User: How can a helical binder hold a site that mixes hydrophobic side chains, acidic residues and proline-containing loops? The target is a prophage protein from Streptococcus suis.

Target sequence: MIWNVKGTDYKLRLSTRQACEVEEKLGVNLLKIFMPKPGEQFNLPPLKVMLLVVQGALQKFHHGIKLDDVYDLFDAYIDEGYGQTELMTDIIVPLFEVSGFIPRNKEKEEPTLTAVE

Starting minibinder, 74 residues: NKEEELKELAKILEEIYNKIYKILEEIIKKIKEKVGEEDKEEVEEIFFEIILYLTILFYKLLKIILKELRKAKQ

Backbone model:
């Protein structure tokens, strides 16, 4: 999937290797970033958690992207009028769907179309 | 005032999410009290899956609302 930031397209895919590395940095199961803390109301994940996931997703196509680069990208994203909520709704949720960590609606896709090519 | 209506919808959606989460948490707690020890872990895993999908759907609805808010601000 593509993340456009100030006219530049960044390819995102969270590989198995990068997912494991992100889980090690976080110390929790990767899907737990979606879970509210017990007894608390809904909250977005901490910003650094979200940016570590994004950094991991950038590695496959953008070799050597550091966390500081991701900070700069998010600053540019904010300058365009987006924020942490949009990073979740527009980037991270779709990223997990296309990377296979959460289900997507594949039943609409007929196998015969993909088998022809 | 379409912008204010959309902000109120997003707020209501979050309030509904929090109420559903709380109800589910209470139900799961009661189920865990009634089942054998080996089933308690499975019940927790089921709770996790329910909340995961609920949260994903919440973000998907929120995405639609935020998209309309951005249009209304232009």
């Amino acid at each position: 999937m593509i993340w456009n930031v100030k006219g530049t397209d960044y390819k995102l895919r969270l590989s198995t290797r990068q997912a494991c590395e992100v889980e090690e940095k976080l110390g929790v199961n990767l899907l737990k970033i979606f879970m509210p803390k017990p007894g608390e109301q809904f909250n977005l994940p901490p910003l650094k958690v979200m940016l570590l996931v994004v950094q991991g997703a950038l590695q496959k196509f953008h070799h050597g992207i550091k966390l500081d680069d991701v900070y700069d990208l998010f600053d540019a994203y904010i300058d365009e009028g987006y924020g942490q909520t949009e990073l979740m709704t527009d980037i991270i949720v779709p990223l997990f769907e296309v990377s296979g960590f959460i289900p997507r609606n594949k039943e609409k896709e007929e196998p015969t179309l993909t088998a022809v090519e | 005032n379409k912008e204010e209506e959309l902000k109120e919808l997003a707020k209501i959606l979050e309030e509904i999410y929090n109420k559903i989460y709380k109800i589910l948490e209470e139900i799961i707690k009661k189920i865990k009290e009634k089942v054998g020890e080996e089933d308690k872990e499975e019940v927790e895993e089921i709770f996790f899956e329910i909340i995961l999908y609920l949260t994903i759907l919440f973000y998907k609805l929120l995405k639609i609302i935020l998209k309309e808010l951005r249009k209304a601000k232009q």

Expert: It has to cover the nonpolar surface while leaving charges and backbone groups with partners or with water. All structures and binding effects here are computed, not measured.

At the start, binder helix 1 lies against the target loop around P36 and F42. Helix 2 runs across target F34, M35 and I102 and along the helix bearing T85, T89, V93 and E97. This design is the first baseline.

User: What does I20A do in binder helix 1?

Expert: Predicted binding is essentially unchanged. Neither isoleucine nor alanine makes lasting contact with the target, and the extra bulk appears dispensable. The baseline keeps I20.

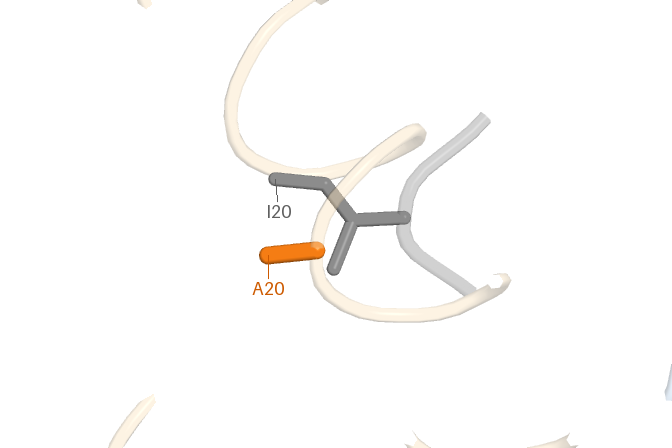
I20A, with no target residue near enough to draw; close-ups show the old side chain in gray, the new in orange and target residues in blue. Throughout, dashed lines are the polar contacts of just the one model drawn; a bond that most other predictions lack is treated as absent in the text.

User: And K60M+L62Q+K63S in helix 2?

Expert: This variant scores far below the baseline and cannot be placed reliably on the target. In the baseline, K60 forms a salt bridge with target E97, L62 rests on T85 and T89, and K63 meets T89 and D90. Removing positive charge and a hydrophobic side chain plausibly loosens the hold on that acidic helix, but the effects cannot be separated.

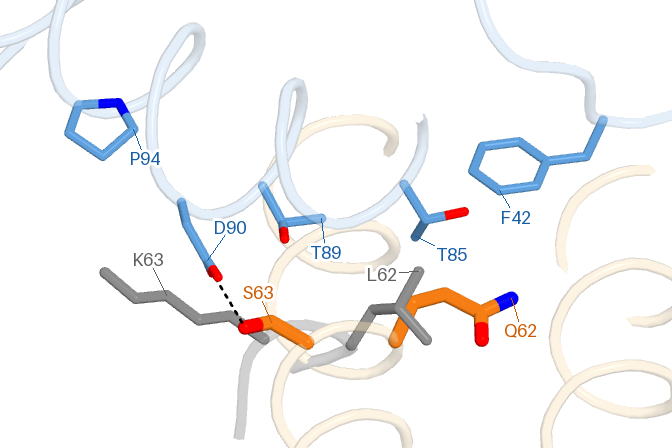
K63S and L62Q, with target F42, T85, T89, D90 and P94.

User: How does Y17S+L62R+R70V fare?

Expert: It is strongly disfavored by the calculation, with no dependable bound arrangement. The mutations remove the Y17 ring from target P36 and F42, put a charge where L62 meets T85 and T89, and take away R70, which touches Y82 and hydrogen-bonds to the G81 backbone. Both triple variants replace L62, which casts suspicion on that change without isolating it.

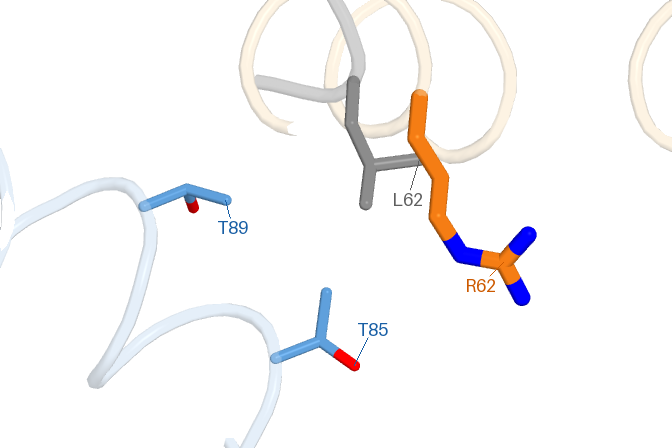
L62R, with target T85 and T89.

User: What about E25F in helix 1?

Expert: It ranks about level with the baseline and is not kept. The glutamate only grazes target P38 and G39, and the phenylalanine finds no consistent contact.

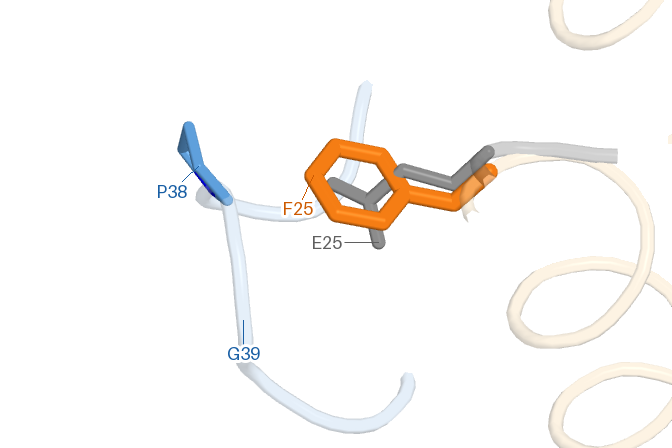
E25F, with target P38 and G39.

User: What happens with E25F+T55V+K60R?

Expert: Predicted binding is improved, and this becomes the baseline. F25 now lies against target P38 and G39. V55 touches target F34 as threonine does, with a methyl replacing the hydroxyl. R60 keeps the salt bridge to target E97, adds a hydrogen bond to the P103 backbone and reaches N105; arginine's broad guanidinium group can serve several partners at once.

Elsewhere, binder Y21 settles against target G39 and hydrogen-bonds to its backbone, while Y17 loses target P36 and K63 loses target D90. E25F alone is neutral, so the gain seems to require at least one of the other mutations.

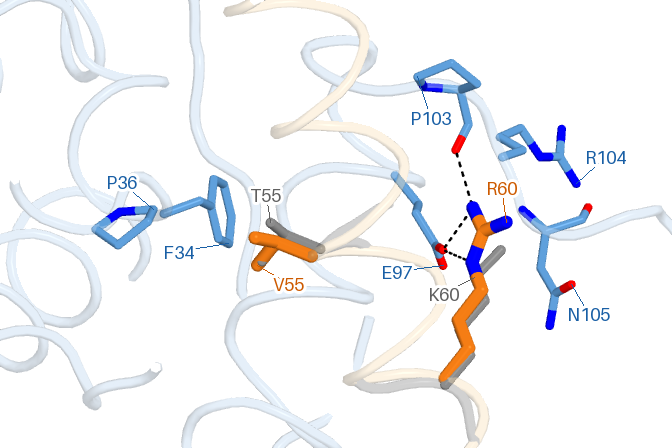
K60R and T55V, with target F34, P36, E97, P103, R104 and N105.

User: What does K73R do, near the binder's C-terminus?

Expert: The ranking hardly moves, so K73 stays. The charge is conserved, and neither side chain steadily engages the target.

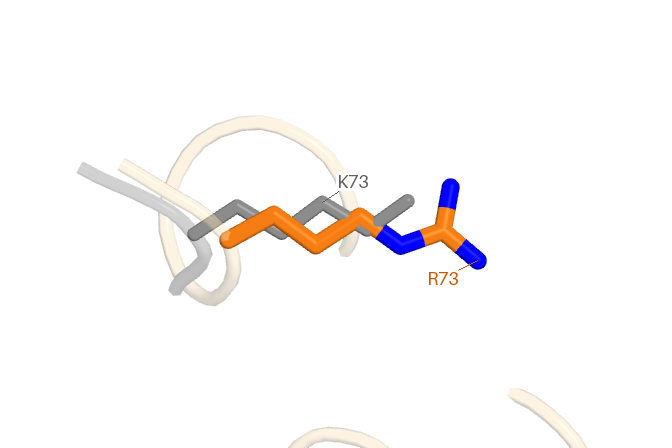
K73R, with no target residue close enough to show.

User: And Y59F in helix 2?

Expert: Predicted binding is sharply reduced. Phenylalanine keeps the tyrosine's contacts with target F42, L44, M88 and V93, and adds T89, so the local contacts do not explain the drop. Farther away, binder Y21 loses its contact and hydrogen bond with target G39, and I56 leaves target F34. Removing the hydroxyl may alter how the whole binder sits.

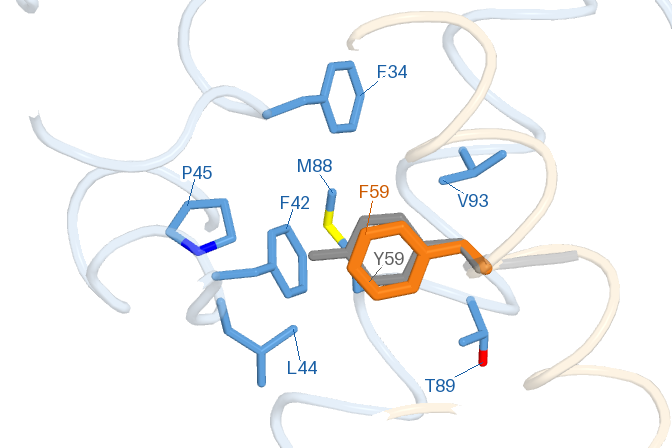
Y59F, with target residues including F42, L44, M88, T89 and V93.

User: How does N18L+L52W+R60H compare?

Expert: It ranks far worse, and its placement is uncertain. Leucine cannot reproduce the side-chain hydrogen bond from N18 to the target F42 backbone. Tryptophan may crowd the spot where L52 meets target F34. Histidine, shorter and mostly neutral, is unlikely to replace R60's links to target E97 and P103. Any of these could contribute.

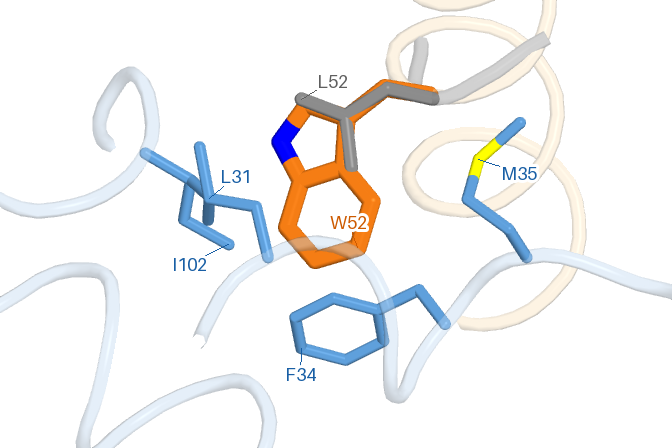
L52W laid onto the earlier design's pose, with target L31, F34, M35 and I102.

User: What about I51T in helix 2?

Expert: It scores above the baseline and is carried forward. Threonine touches target M35 and P36 just as isoleucine does, so the contacts offer no clear reason. A smaller, more polar side chain may suit this loop edge.

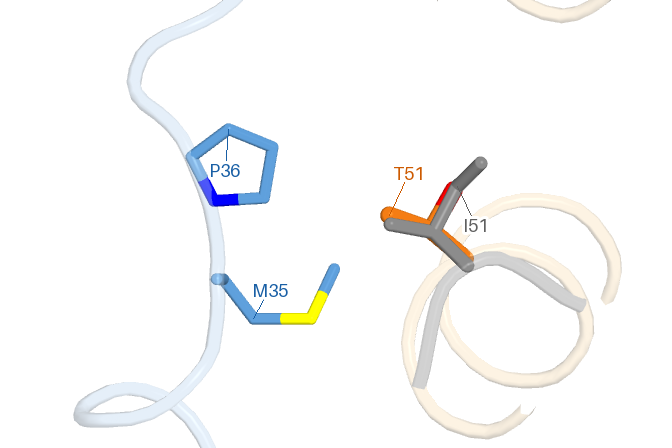
I51T, with target M35 and P36.

User: And L57T, along the same helix?

Expert: The calculation has no real preference, and L57 remains. Although its neighbors I56 and F58 belong to the interface, position 57 has no stable target partner with either side chain.

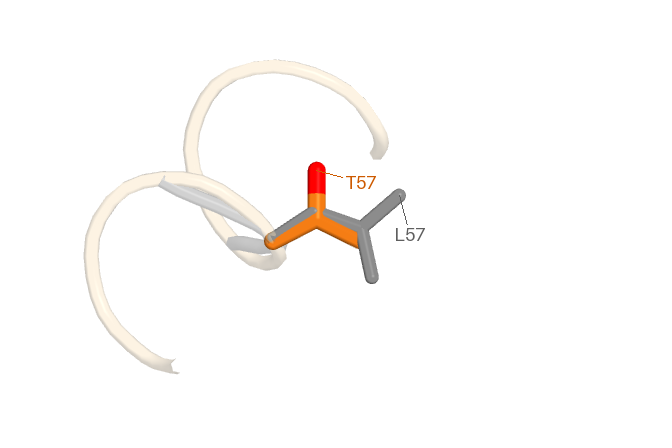
L57T, with no target residue within drawing range.

User: What comes of F25E+T51V+R60K?

Expert: This variant is disfavored by the calculation. E25 only brushes target G39, where F25 covers P38 and G39. K60 retains the salt bridge to target E97 but gives up P103 and N105, and V51 still meets M35 and P36. Binder Y21 also loses its hold on target G39. Undoing the earlier loop contacts is a plausible cause, though T51V may share in it.

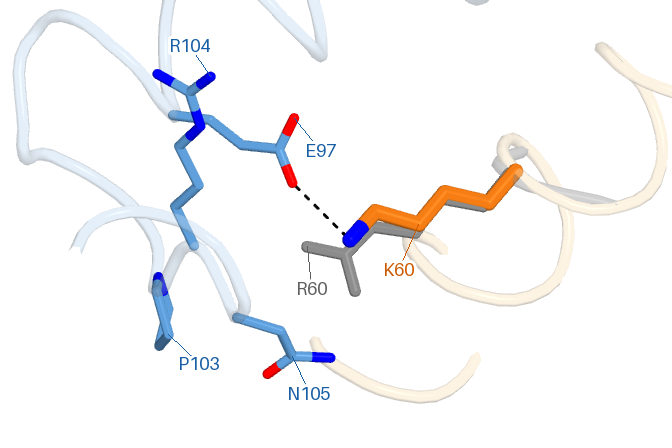
R60K, with target E97, P103, R104 and N105.

User: What does F47H do in helix 2?

Expert: Predicted binding is reduced. Neither residue has a persistent target contact, yet binder F25 slips away from target G39. The effect looks indirect: phenylalanine may support the arrangement of the binder's helices better than the more polar histidine.

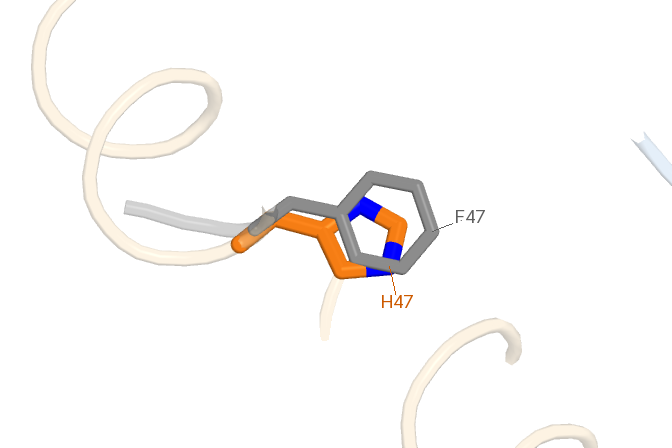
F47H, with no target residue near enough to draw.

User: How about I23T in helix 1?

Expert: It scores about the same, leaving the baseline as it is. Neither side chain is part of the interface, and the added polarity seems tolerated.

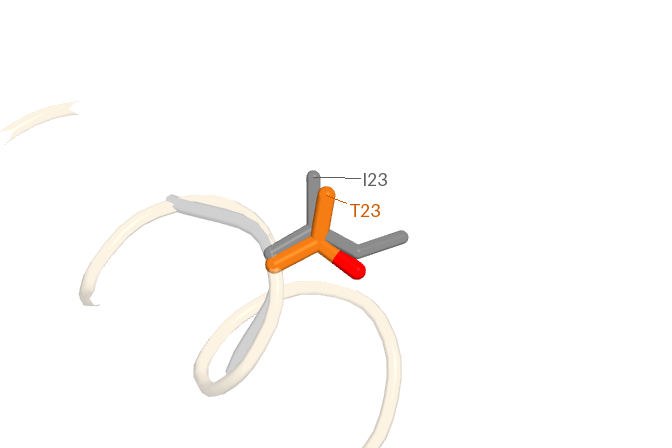
I23T, with no target residue close enough to appear.

User: And I12E+I20A+K29E, all in helix 1?

Expert: Predicted binding is effectively unchanged, and the mutations are not retained. They make the binder more negative, but at positions with no regular target contact before or after. Binder R70 gains a hydrogen bond to the target G81 backbone without evident benefit.

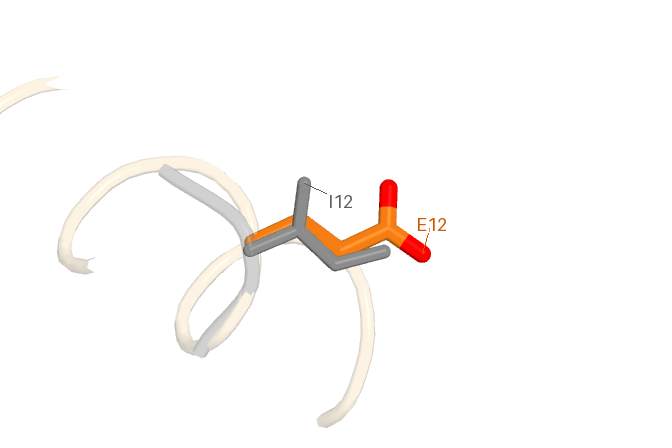
I12E from the combined variant, with no target residue in drawing range.

User: What does E38K do in helix 2?

Expert: It ranks alongside the baseline, which keeps E38. The charge reversal probably matters little because neither residue has a lasting partner on the target.

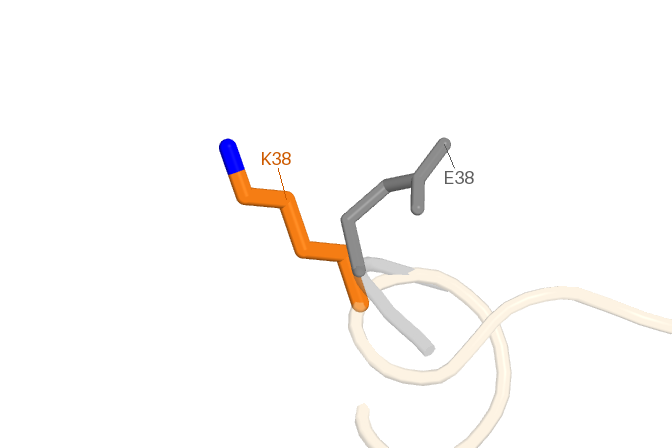
E38K, with no target residue near enough to show.

User: What about I12E by itself?

Expert: It is neither favored nor disfavored, and I12 stays. The position remains outside the interface. Binder L52 picks up target M35, while binder K63 comes near the like-charged target K108; these shifts may offset each other or simply be minor.

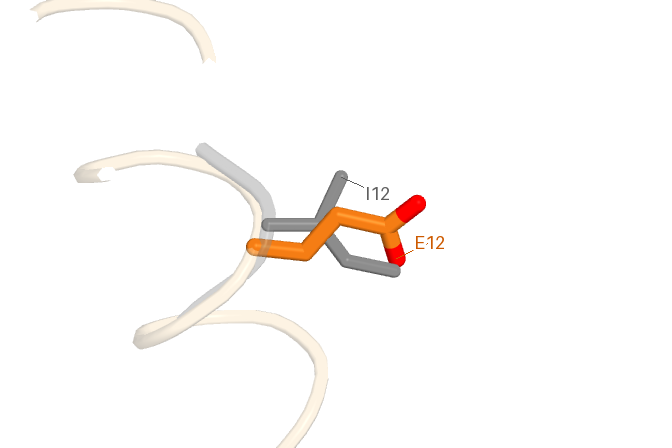
I12E alone, with no target residue close enough to draw.

User: How does F48Y+Y59R+L62H fare in helix 2?

Expert: It scores far below the baseline, and no trustworthy binding geometry emerges. In the baseline, F48 lies against target L31, K32 and M35, Y59 nestles among F42, L44, M88 and V93, and L62 covers T85 and T89. Each mutation adds polarity to this largely hydrophobic face. Burying arginine could be especially costly, but its share is not isolated.

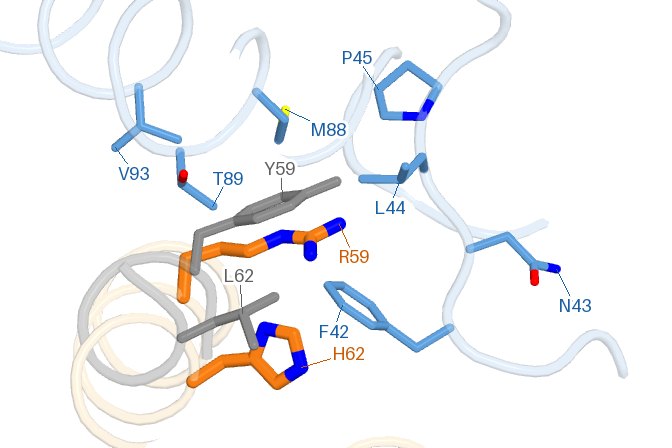
Y59R and L62H, with target residues including F42, L44, M88, T89 and V93.

User: And Y59M?

Expert: It ranks worse, so Y59 stays. Methionine reaches target F42, M88 and V93 but loses L44. The penalty is milder than for phenylalanine, which keeps L44, so that contact cannot be the whole explanation. Neither hydrophobicity nor an aromatic ring alone appears to replace tyrosine.

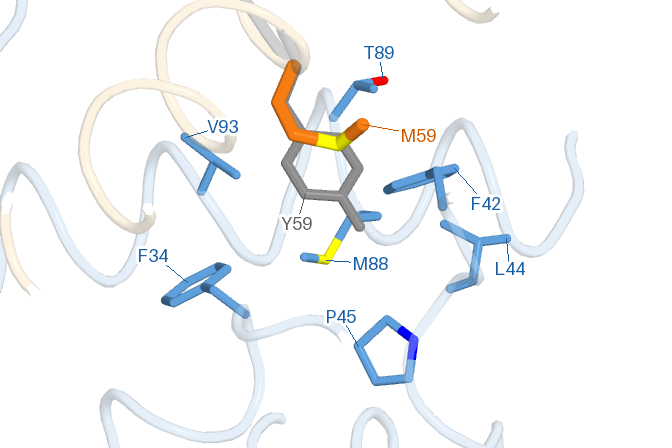
Y59M, with target residues including F42, L44, M88 and V93.

User: Which design comes out best overall?

Expert: The one carrying E25F+I51T+T55V+K60R, which ranks far better than the start and has a confidently predicted interface.

Final sequence: NKEEELKELAKILEEIYNKIYKILFEIIKKIKEKVGEEDKEEVEEIFFEITLYLVILFYRLLKIILKELRKAKQ

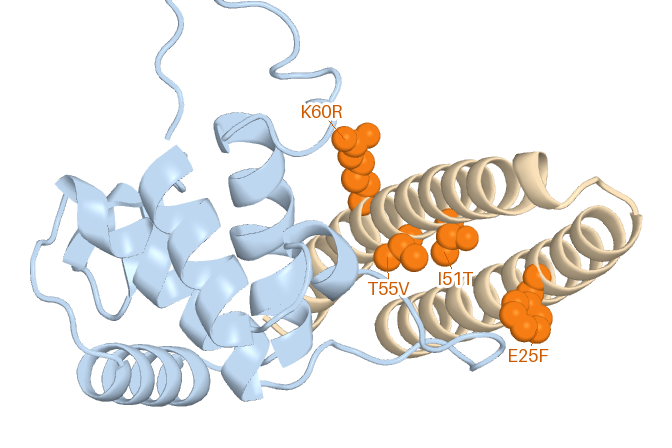
The whole final complex, with the target in pale blue, the binder in pale orange and side chains that differ from the start as orange spheres.

User: What does this target want from a binder?

Expert: The predictions favor a largely hydrophobic face on binder helix 2. F48, L52, V55 and I56 cover the target patch around F34 and M35, F58 meets target F42, and L62 and L66 follow the helix bearing T85 and T89. Single mutations give the clearest preferences: tyrosine at 59, among target F42, L44, M88 and V93, and threonine over isoleucine at 51, beside target M35 and P36.

Around that face, the favored design engages the target's loops. Binder N18 and Y21 hydrogen-bond to the backbone of target F42 and G39, respectively, F25 covers P38 and G39, and R60 links E97 with the P103 backbone. Support for F25, V55 and R60 comes only from combinations.

The calculations argue against replacing binder Y59 with phenylalanine or methionine, stripping several interface side chains of their charge or hydrophobic character together, and putting histidine at 47, even though it lies outside the interface. The other mutations away from the target, at 12, 20, 23, 29, 38, 57 and 73, leave predicted binding about the same.